# Antibody mutations against a DUF5659 domain-containing protein

Target, a bacterial DUF5659 domain-containing protein: MHTQPNKITFPTDNFQLACYLISEAIPLHSVDKANPRRVVFVFEESEQRKALTQKFLAYKALVEPHRFFSAQKDLKQLIYQNR

Starting antibody Fv, each chain numbered sequentially: VH: EVQLVESGGGLIQPGGSLRLSCSASEFTLSSYAMTWVRQAPGKGLEWVSIIFPNGNTNYADSVKGRFSISRDDSRNTLYLQMNSLRAEDTAVYYCARDVYSPSSGYFNYYMDIWGQGTMVTVSS VL: QSALTQPPSASGSPGQSVTISCTGTRSDIGNFNYVSWYQQHPGKAPKLIISENSKRPSGVPARFSGSKSGNRASLTVSGLQTEDEADYYCSSFLFPLFIGVFGTGTKVTVL

The two are predicted to dock like this:
Amino acid sequence: MHTQPNKITFPTDNFQLACYLISEAIPLHSVDKANPRRVVFVFEESEQRKALTQKFLAYKALVEPHRFFSAQKDLKQLIYQNR
Amino acid sequence: EVQLVESGGGLIQPGGSLRLSCSASEFTLSSYAMTWVRQAPGKGLEWVSIIFPNGNTNYADSVKGRFSISRDDSRNTLYLQMNSLRAEDTAVYYCARDVYSPSSGYFNYYMDIWGQGTMVTVSS
Amino acid sequence: QSALTQPPSASGSPGQSVTISCTGTRSDIGNFNYVSWYQQHPGKAPKLIISENSKRPSGVPARFSGSKSGNRASLTVSGLQTEDEADYYCSSFLFPLFIGVFGTGTKVTVL
């Protein structure tokens, strides 16, 4: 059978939240660039993704500075490749 | 000396389960990302799974849903729980310490310390 | 299939140089910025010989060097010695999927 497993995802257009999730190694499923003025980052859903998002929204997120900077650089590189 | 030692390999029938262990000496395992890599007889290296210091995990598509990586910080030991084993899972399984290095500001990981491996054979 | 492709073999006489390529196929969901190289002798565990494209860990002979330009990384063994006969794998961590990949592997034979 060619049925793919259903993937539950979490979309966000919040670049800072996306960087935070990436800095904590939450896998990015895809980037939706259909609207070039509003890029949507689609993460795989998990309990860890939910918990991290709660910390971010509560202003309680802590980051390792080098990982957060790397997340920003890598995500920008991905956004601007091959449009 | 800094060392990783795998154990728990053996012969198992298809559909069976097996748990691999990897004991770390002279470093705190939870301070590093830890990775399982496998090598089928006569074949190349295949990345299997990683656990990060914060406890997040990821898996190769070929094992996702069947394998589970974990660690016990009090025993300084990494585990790989392998369920629903198939013949194609036959391989030597290595654990490795994966080092984060943010040179130039991009994500980078490399495996600086490897165990000697434990053989898993899945056969009738 | 593999995100990193290597030639299956390479050979040289003692004292010659051998260069192994590692070519990345960029996907729309992955970045390939850094490469590490591993040496594996028959029956042994892999050993890190190059990290971060070109850095040599302590204890790795200076005759091993690495470089990367664009989607192509290279490992060069200058002054080839008989103990350099082994399999060599490049590896990278694919961002943003957060998975590692290995190259297809290259068997180096010393003639």
């Amino acid at each position: 059978m060619h049925t793919q497993p259903n993937k539950i995802t979490f979309p966000t257009d919040n670049f800072q939240l996306a960087c935070y999730l990436i800095s904590e190694a939450i896998p990015l499923h895809s980037v939706d660039k259909a609207n070039p003025r509003r890029v949507v980052f689609v993460f795989e859903e998990s309990e860890q993704r939910k918990a991290l998002t709660q910390k971010f929204l509560a202003y309680k997120a802590l980051v390792e500075p080098h990982r957060f900077f790397s997340a920003q650089k890598d995500l920008k590189q991905l956004i601007y490749q091959n449009r | 000396e800094v060392q990783l030692v795998e154990s728990g390999g053996g012969l198992i029938q298809p559909g069976g389960s097996l748990r691999l262990s990897c004991s770390a000496s002279e470093f705190t395992l939870s301070s590093y990302a830890m990775t399982w890599v496998r090598q089928a007889p006569g074949k190349g290296l295949e990345w299997v799974s990683i656990i990060f210091p914060n406890g997040n995990t990821n898996y190769a598509d070929s094992v996702k849903g069947r394998f589970s990586i974990s660690r016990d910080d009090s025993r300084n030991t990494l585990y790989l729980q392998m369920n629903s084993l198939r013949a194609e899972d036959t391989a030597v399984y290595y654990c490795a310490r994966d080092v984060y290095s943010p040179s130039s500001g991009y994500f980078n990981y490399y495996m600086d310390i490897w165990g000697q491996g434990t053989m898993v054979t899945v056969s009738s | 299939q593999s995100a990193l492709t290597q030639p299956p073999s390479a050979s040289g006489s003692p004292g010659q140089s051998v260069t192994i390529s590692c070519t990345g196929t960029r996907s729309d969901i992955g970045n390939f910025n850094y490469v590490s190289w591993y040496q594996q002798h028959p029956g042994k565990a892999p050993k890190l010989i190059i990290s971060e494209n070109s850095k040599r860990p302590s204890g790795v002979p200076a005759r091993f060097s690495g470089s990367k330009s664009g989607n192509r990384a290279s490992l060069t063994v200058s002054g080839l010695q008989t103990e350099d006969e082994a399999d060599y794998y490049c590896s990278s961590f694919l961002f943003p999927l957060f998975i590692g990949v290995f190259g297809t592997g290259t068997k180096v034979t010393v003639l």

All structures and effects are computed, not measured, with each outcome drawn from comparing predicted interfaces.

## Heavy p.Phe107Arg

Q: In CDR-H3, Phe107 contacts target Ile22, Arg67, Ser70, Ala71 and Asp74. How does arginine compare?

A: It brings a predicted gain and becomes the reference, the design to beat. The pose shifts and neighboring loop contacts disappear, but a new salt bridge to target Asp74 may outweigh them.

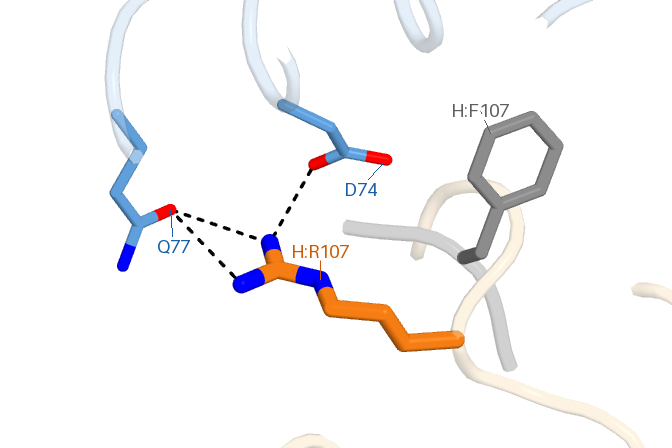
Heavy p.Phe107Arg near target Asp74 and Gln77, old binder laid onto the new pose, with the old side chain gray, the new orange and target residues blue. Throughout, dashed lines are the polar contacts of just the one model drawn; only those that persist from model to model count as bonds in the text.

## Heavy p.Asn56Ile

Q: Asn56 in CDR-H2 hydrogen-bonds to the target's Glu24 backbone and touches Gln48. What does isoleucine do?

A: This candidate scores below the reference. Isoleucine rests against target Ile26 and Gln48, which apparently fails to repay the lost hydrogen bond.

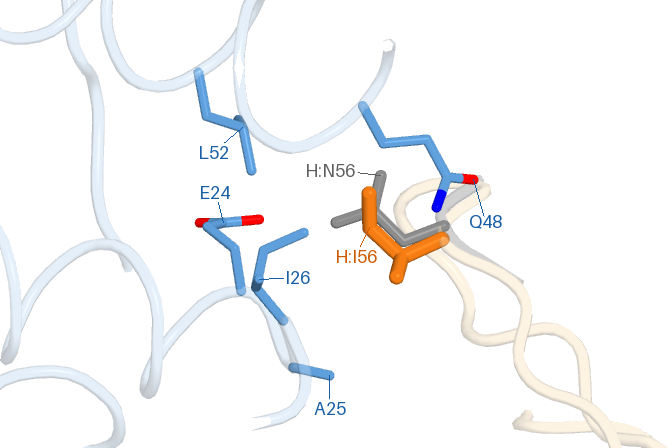
Heavy p.Asn56Ile near target Glu24, Ile26 and Gln48.

## Heavy p.Asn56Ile / heavy p.Tyr100Glu / light p.Phe95Tyr

Q: Heavy Tyr100 grazes target Arg67, and light Phe95 in CDR-L3 contacts target Ile22, Asp74 and Leu78. What if both change along with heavy Asn56?

A: The predicted gain is large, and all three mutations carry forward. Glu100 forms a salt bridge with target Arg67, Tyr95 hydrogen-bonds to Asp74, and Ile56 touches Ala25 and Gln48. Heavy Thr57 also gains a hydrogen bond to target Gln48. Since Ile56 alone scores lower, the new polar pairings probably help, though none is isolated.

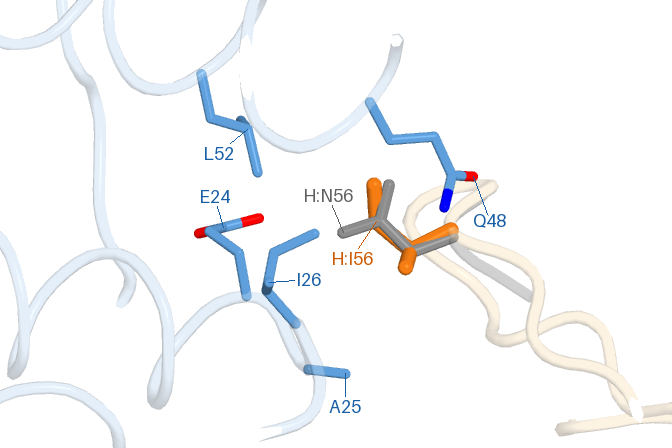
Heavy p.Asn56Ile near target Glu24, Ala25 and Gln48.

## Heavy p.Thr57Glu / light p.Ile29Pro / light p.Leu97Gly

Q: Heavy Thr57 hydrogen-bonds to target Gln48, light Ile29 touches Leu28 and Leu78, and light Leu97 brushes Pro27, Leu28 and His29. Can all three be replaced?

A: The candidate scores far below the reference, and no reliable binding pose emerges. Proline and glycine could disturb the light-chain loops, but the cause cannot be assigned to one mutation.

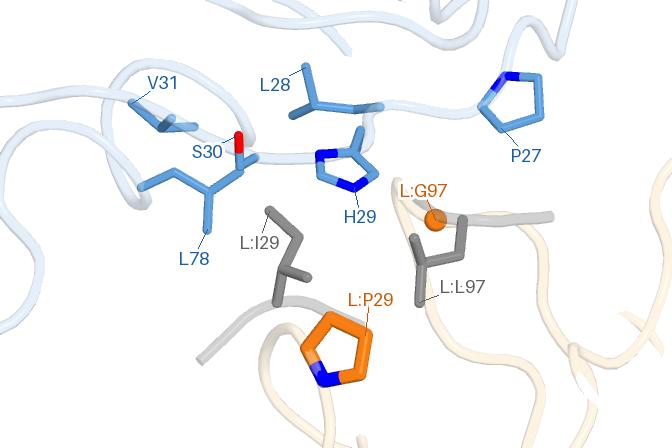
Light p.Ile29Pro/p.Leu97Gly near target Pro27, Leu28, His29 and Leu78.

## Heavy p.Ile56Phe / heavy p.Tyr106Trp

Q: Ile56 lies against target Ala25 and Gln48, while Tyr106 only skims Arg67. How do larger side chains fare?

A: They give a predicted loss. Phe56 reaches target Glu24, Ile26, Gln48 and Leu52, and Trp106 meets Arg67 and Ser70. However, heavy Asn54 loses its bond to the target's Glu24 backbone, so the bulk may displace a useful interaction.

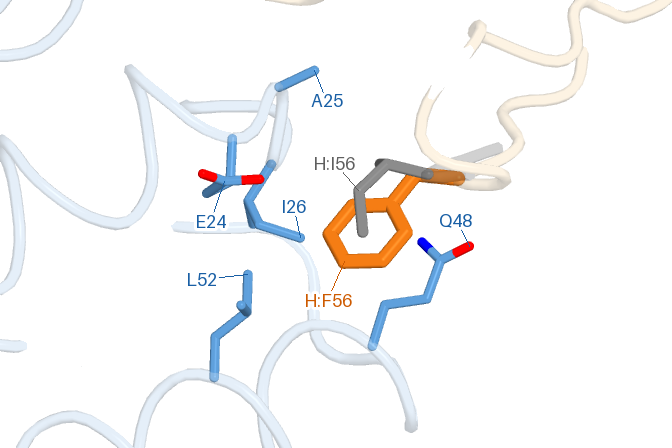
Heavy p.Ile56Phe near target Glu24, Ile26, Gln48 and Leu52.

## Heavy p.Ile56Asn / heavy p.Arg107Phe / light p.Ile29Val

Q: Heavy Ile56 touches target Ala25 and Gln48, heavy Arg107 pairs with Asp74, and light Ile29 meets Leu28 and Leu78. What follows from two reversions and a shorter side chain?

A: A large predicted loss follows. Asn56 regains its bond to the target's Glu24 backbone, Phe107 lies against Ser23 and Arg67, and Val29 makes no lasting contact. Removing arginine plausibly contributes, given its earlier benefit alone.

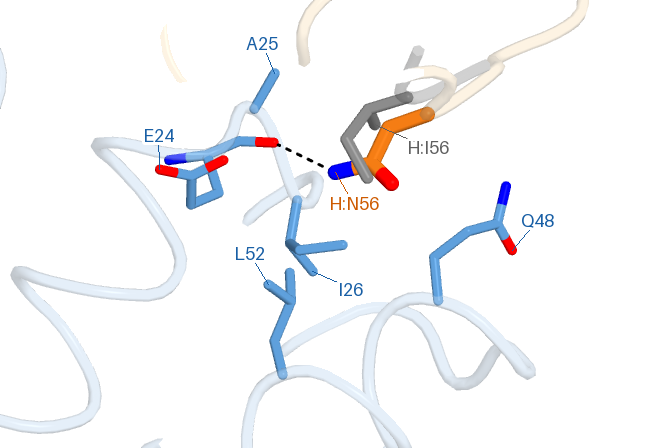
Heavy p.Ile56Asn near target Glu24, Ala25 and Gln48.

## Heavy p.Ile56Tyr

Q: What happens when tyrosine alone replaces Ile56 beside target Ala25 and Gln48?

A: The candidate falls far below the reference. Tyrosine contacts target Ile26, Pro27 and Gln48 and hydrogen-bonds to Glu44, but heavy Thr57 loses a bond to Gln48. As with phenylalanine, the ring seems to unsettle a neighbor.

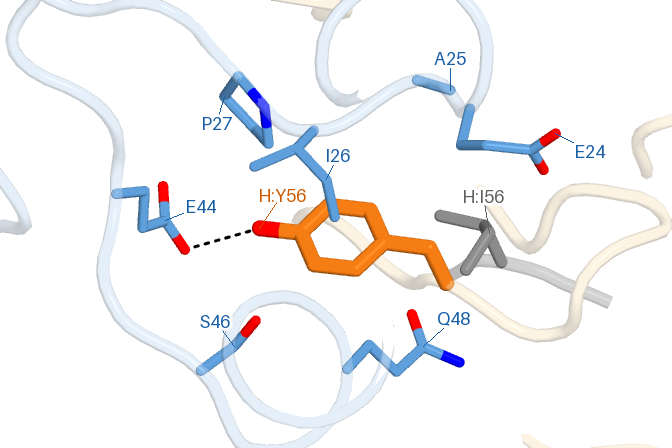
Heavy p.Ile56Tyr near target Ile26, Pro27, Glu44 and Gln48.

## Heavy p.Asn54Phe

Q: Asn54 in CDR-H2 hydrogen-bonds to both the backbone and side chain of target Glu24. What is the effect of phenylalanine?

A: The result is a predicted loss. The ring touches target Glu24, Ala25 and Arg67 but cannot supply those hydrogen bonds, which likely matter more.

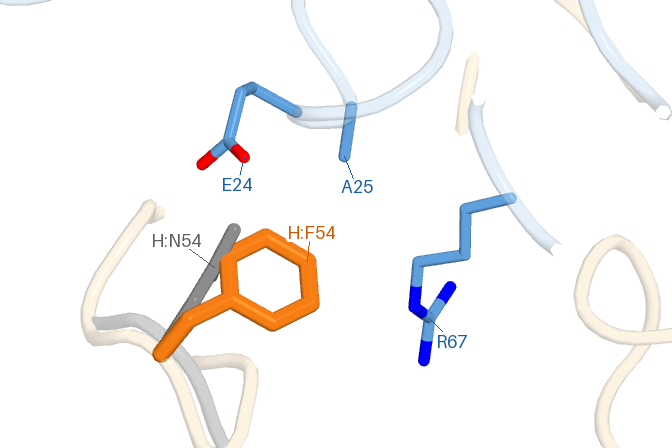
Heavy p.Asn54Phe near target Glu24, Ala25 and Arg67.

## Light p.Asp28Asn / light p.Ile29Leu

Q: In CDR-L1, Asp28 has no consistent target contact, while Ile29 touches target Leu28 and Leu78. How does this conservative pair score?

A: It is about level with the reference, which stays. Neither new residue holds a contact, suggesting that Ile29's packing is dispensable, although a new bond from heavy Gly105 to target Ser70 may compensate.

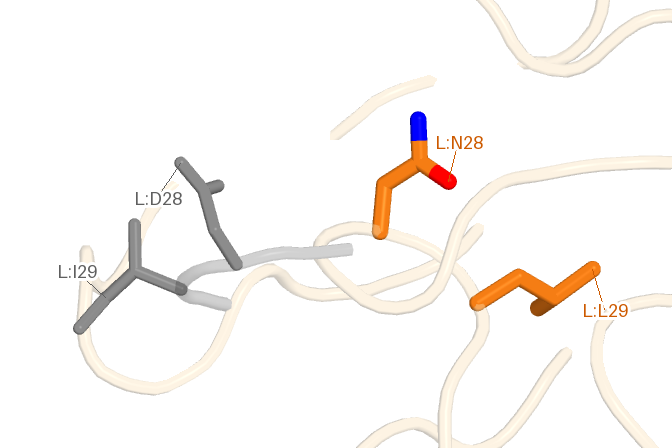
Light p.Asp28Asn/p.Ile29Leu, old binder laid onto the new pose, with no target residue close enough to draw.

## Heavy p.Tyr106Pro / light p.Pro96Phe

Q: Heavy Tyr106 skims target Arg67. Light Pro96 contacts target Ile22 and Leu28, with a backbone-to-backbone hydrogen bond to the latter. What do these replacements bring?

A: The candidate scores above the reference and replaces it. Phe96 keeps those contacts and adds target Asp74 and Leu78, while Pro106 only brushes Asp74. Heavy Arg107 trades its salt bridge for a bond to the target's Ser23 backbone, and heavy Asn58 gains contacts with Ala25 and Pro27. Fuller hydrophobic packing by Phe96 is a plausible reason, but neither mutation is tested alone.

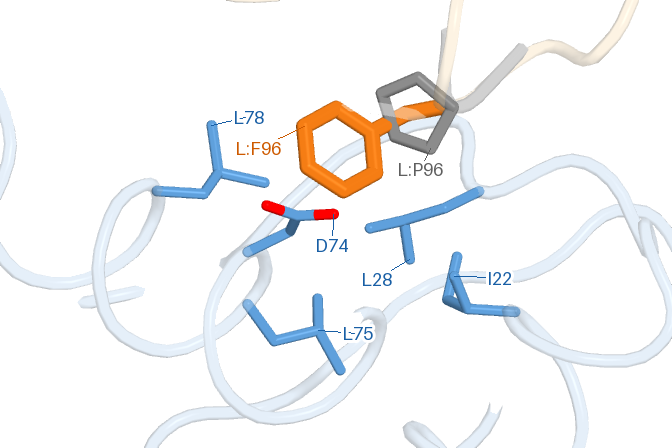
Light p.Pro96Phe near target Ile22, Leu28, Asp74 and Leu78.

## Light p.Phe32Glu / light p.Leu97Met

Q: Phe32 in CDR-L1 covers target Asp74, Gln77 and Leu78, and Leu97 touches His29. How do glutamate and methionine perform?

A: Together they score below the reference. Glu32 holds no contact, and Met97 merely grazes target Pro27 and Leu28. Lost packing and an acid placed near target Asp74 could both contribute.

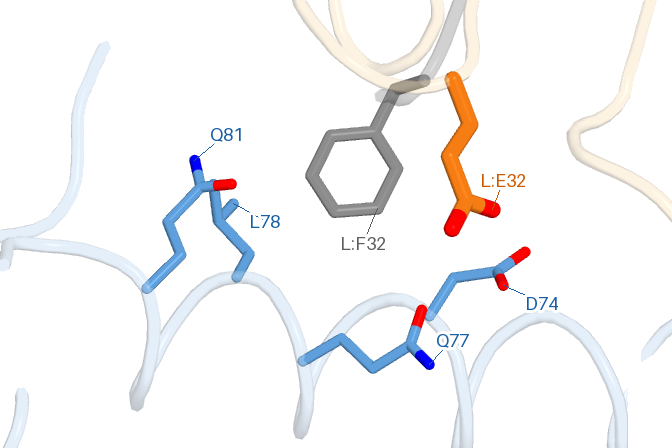
Light p.Phe32Glu near target Asp74, Gln77 and Leu78.

## Light p.Phe96Trp

Q: Phe96 sits among target Ile22, Leu28, Asp74 and Leu78. What does tryptophan do there?

A: It causes a large predicted loss, with no dependable pose. A site that accepts proline and phenylalanine may lack room for the double ring.

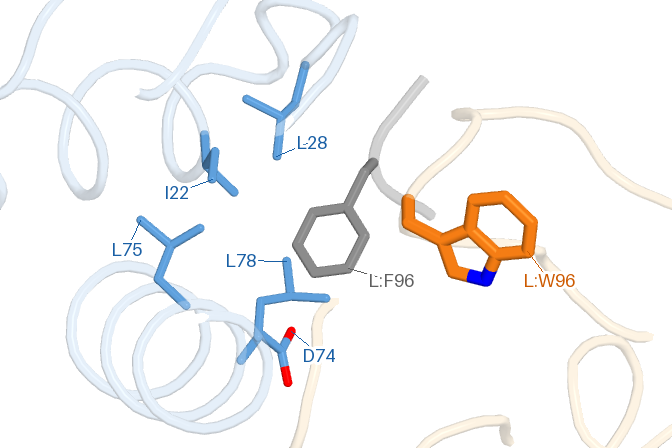
Light p.Phe96Trp near target Ile22, Leu28, Asp74 and Leu78.

## Light p.Gly100Thr

Q: Gly100 in CDR-L3 makes no lasting target contact. Does threonine change anything?

A: It yields a predicted gain and joins the reference. Thr100 also holds no contact, and heavy Asn58 loses its contacts with target Ala25 and Pro27, so the interface does not explain the result.

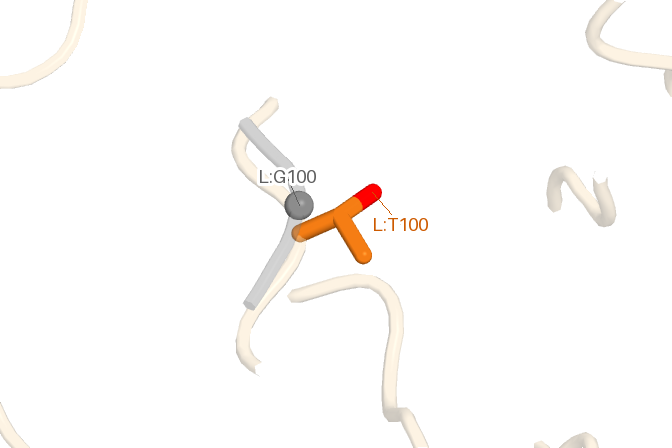
Light p.Gly100Thr, with no target residue close enough to draw.

## Heavy p.Phe52Leu / heavy p.Ile56Glu

Q: In CDR-H2, Phe52 rests on target Ala25, and Ile56 on Ala25, Ile26 and Gln48. What comes of leucine and glutamate?

A: The candidate scores far below the reference and has no trustworthy pose. Reduced packing or a charge near target Glu24 might be responsible, but the two mutations cannot be separated.

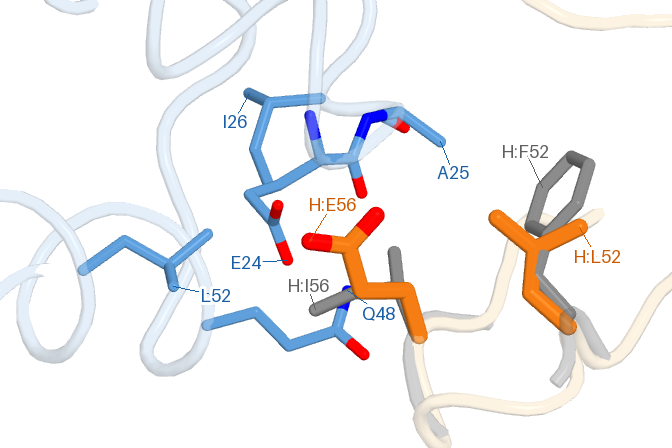
Heavy p.Phe52Leu/p.Ile56Glu laid onto the earlier pose, near target Glu24, Ala25, Ile26 and Gln48.

## Heavy p.Thr57Lys

Q: Thr57 hydrogen-bonds to target Gln48 through both its backbone and its side chain. How does lysine compare?

A: The prediction is essentially unchanged, and threonine stays. Lysine keeps only the backbone bond, suggesting that the side-chain bond is not essential.

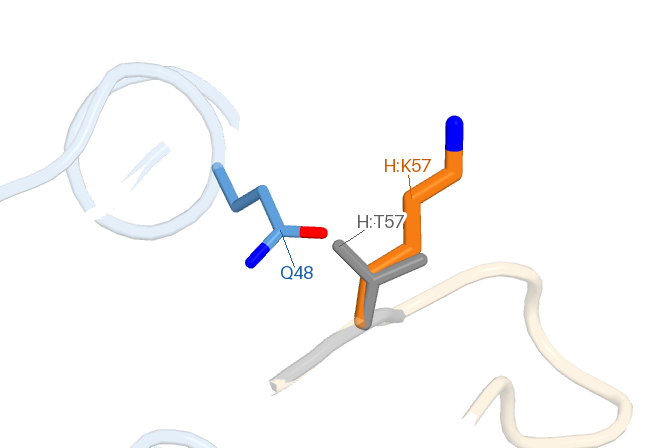
Heavy p.Thr57Lys near target Gln48.

## What this target wants from a binder

The best design is the light p.Gly100Thr candidate, which also carries heavy p.Asn56Ile/p.Tyr100Glu/p.Tyr106Pro/p.Phe107Arg and light p.Phe95Tyr/p.Pro96Phe. It scores far above the start, with a confidently predicted interface.

Its sequence: VH: EVQLVESGGGLIQPGGSLRLSCSASEFTLSSYAMTWVRQAPGKGLEWVSIIFPNGITNYADSVKGRFSISRDDSRNTLYLQMNSLRAEDTAVYYCARDVESPSSGPRNYYMDIWGQGTMVTVSS VL: QSALTQPPSASGSPGQSVTISCTGTRSDIGNFNYVSWYQQHPGKAPKLIISENSKRPSGVPARFSGSKSGNRASLTVSGLQTEDEADYYCSSFLYFLFITVFGTGTKVTVL

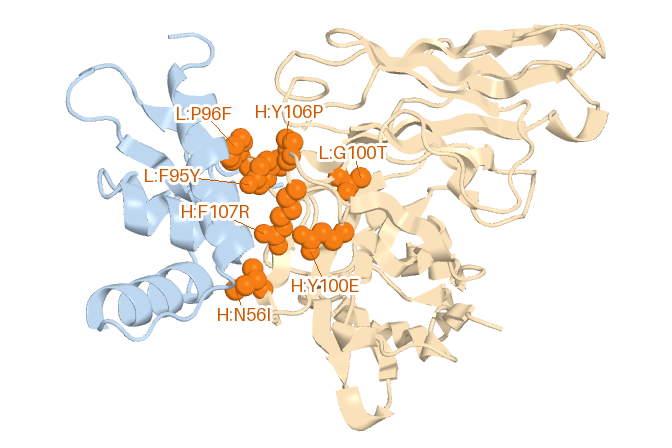
The final complex, target pale blue and binder pale orange, with side chains that differ from the start as orange spheres.

On the light chain, the predictions favor aromatic residues at 32, 95, 96 and 98, covering target Ile22, Leu28, Leu78 and their neighbors. Tyr95 also offers a hydroxyl to target Asp74. Threonine is preferred over glycine at light 100, for reasons that remain unclear.

On the heavy chain, they favor Asn54 bonding to target Glu24, Phe52 and Ile56 around Ala25, a backbone bond from position 57 to Gln48, and Glu100 opposite Arg67. Arginine is preferred at heavy 107, where it ends up bonding to the target's Ser23 backbone. Several of these choices, notably Ile56, score well only as part of a combination.

The predictions disfavor aromatic rings at heavy 54 and 56 and tryptophan at light 96. Combinations placing glutamate at heavy 56 or light 32, near target acids, also lose. Extra contacts alone are a poor guide when they cost existing hydrogen bonds.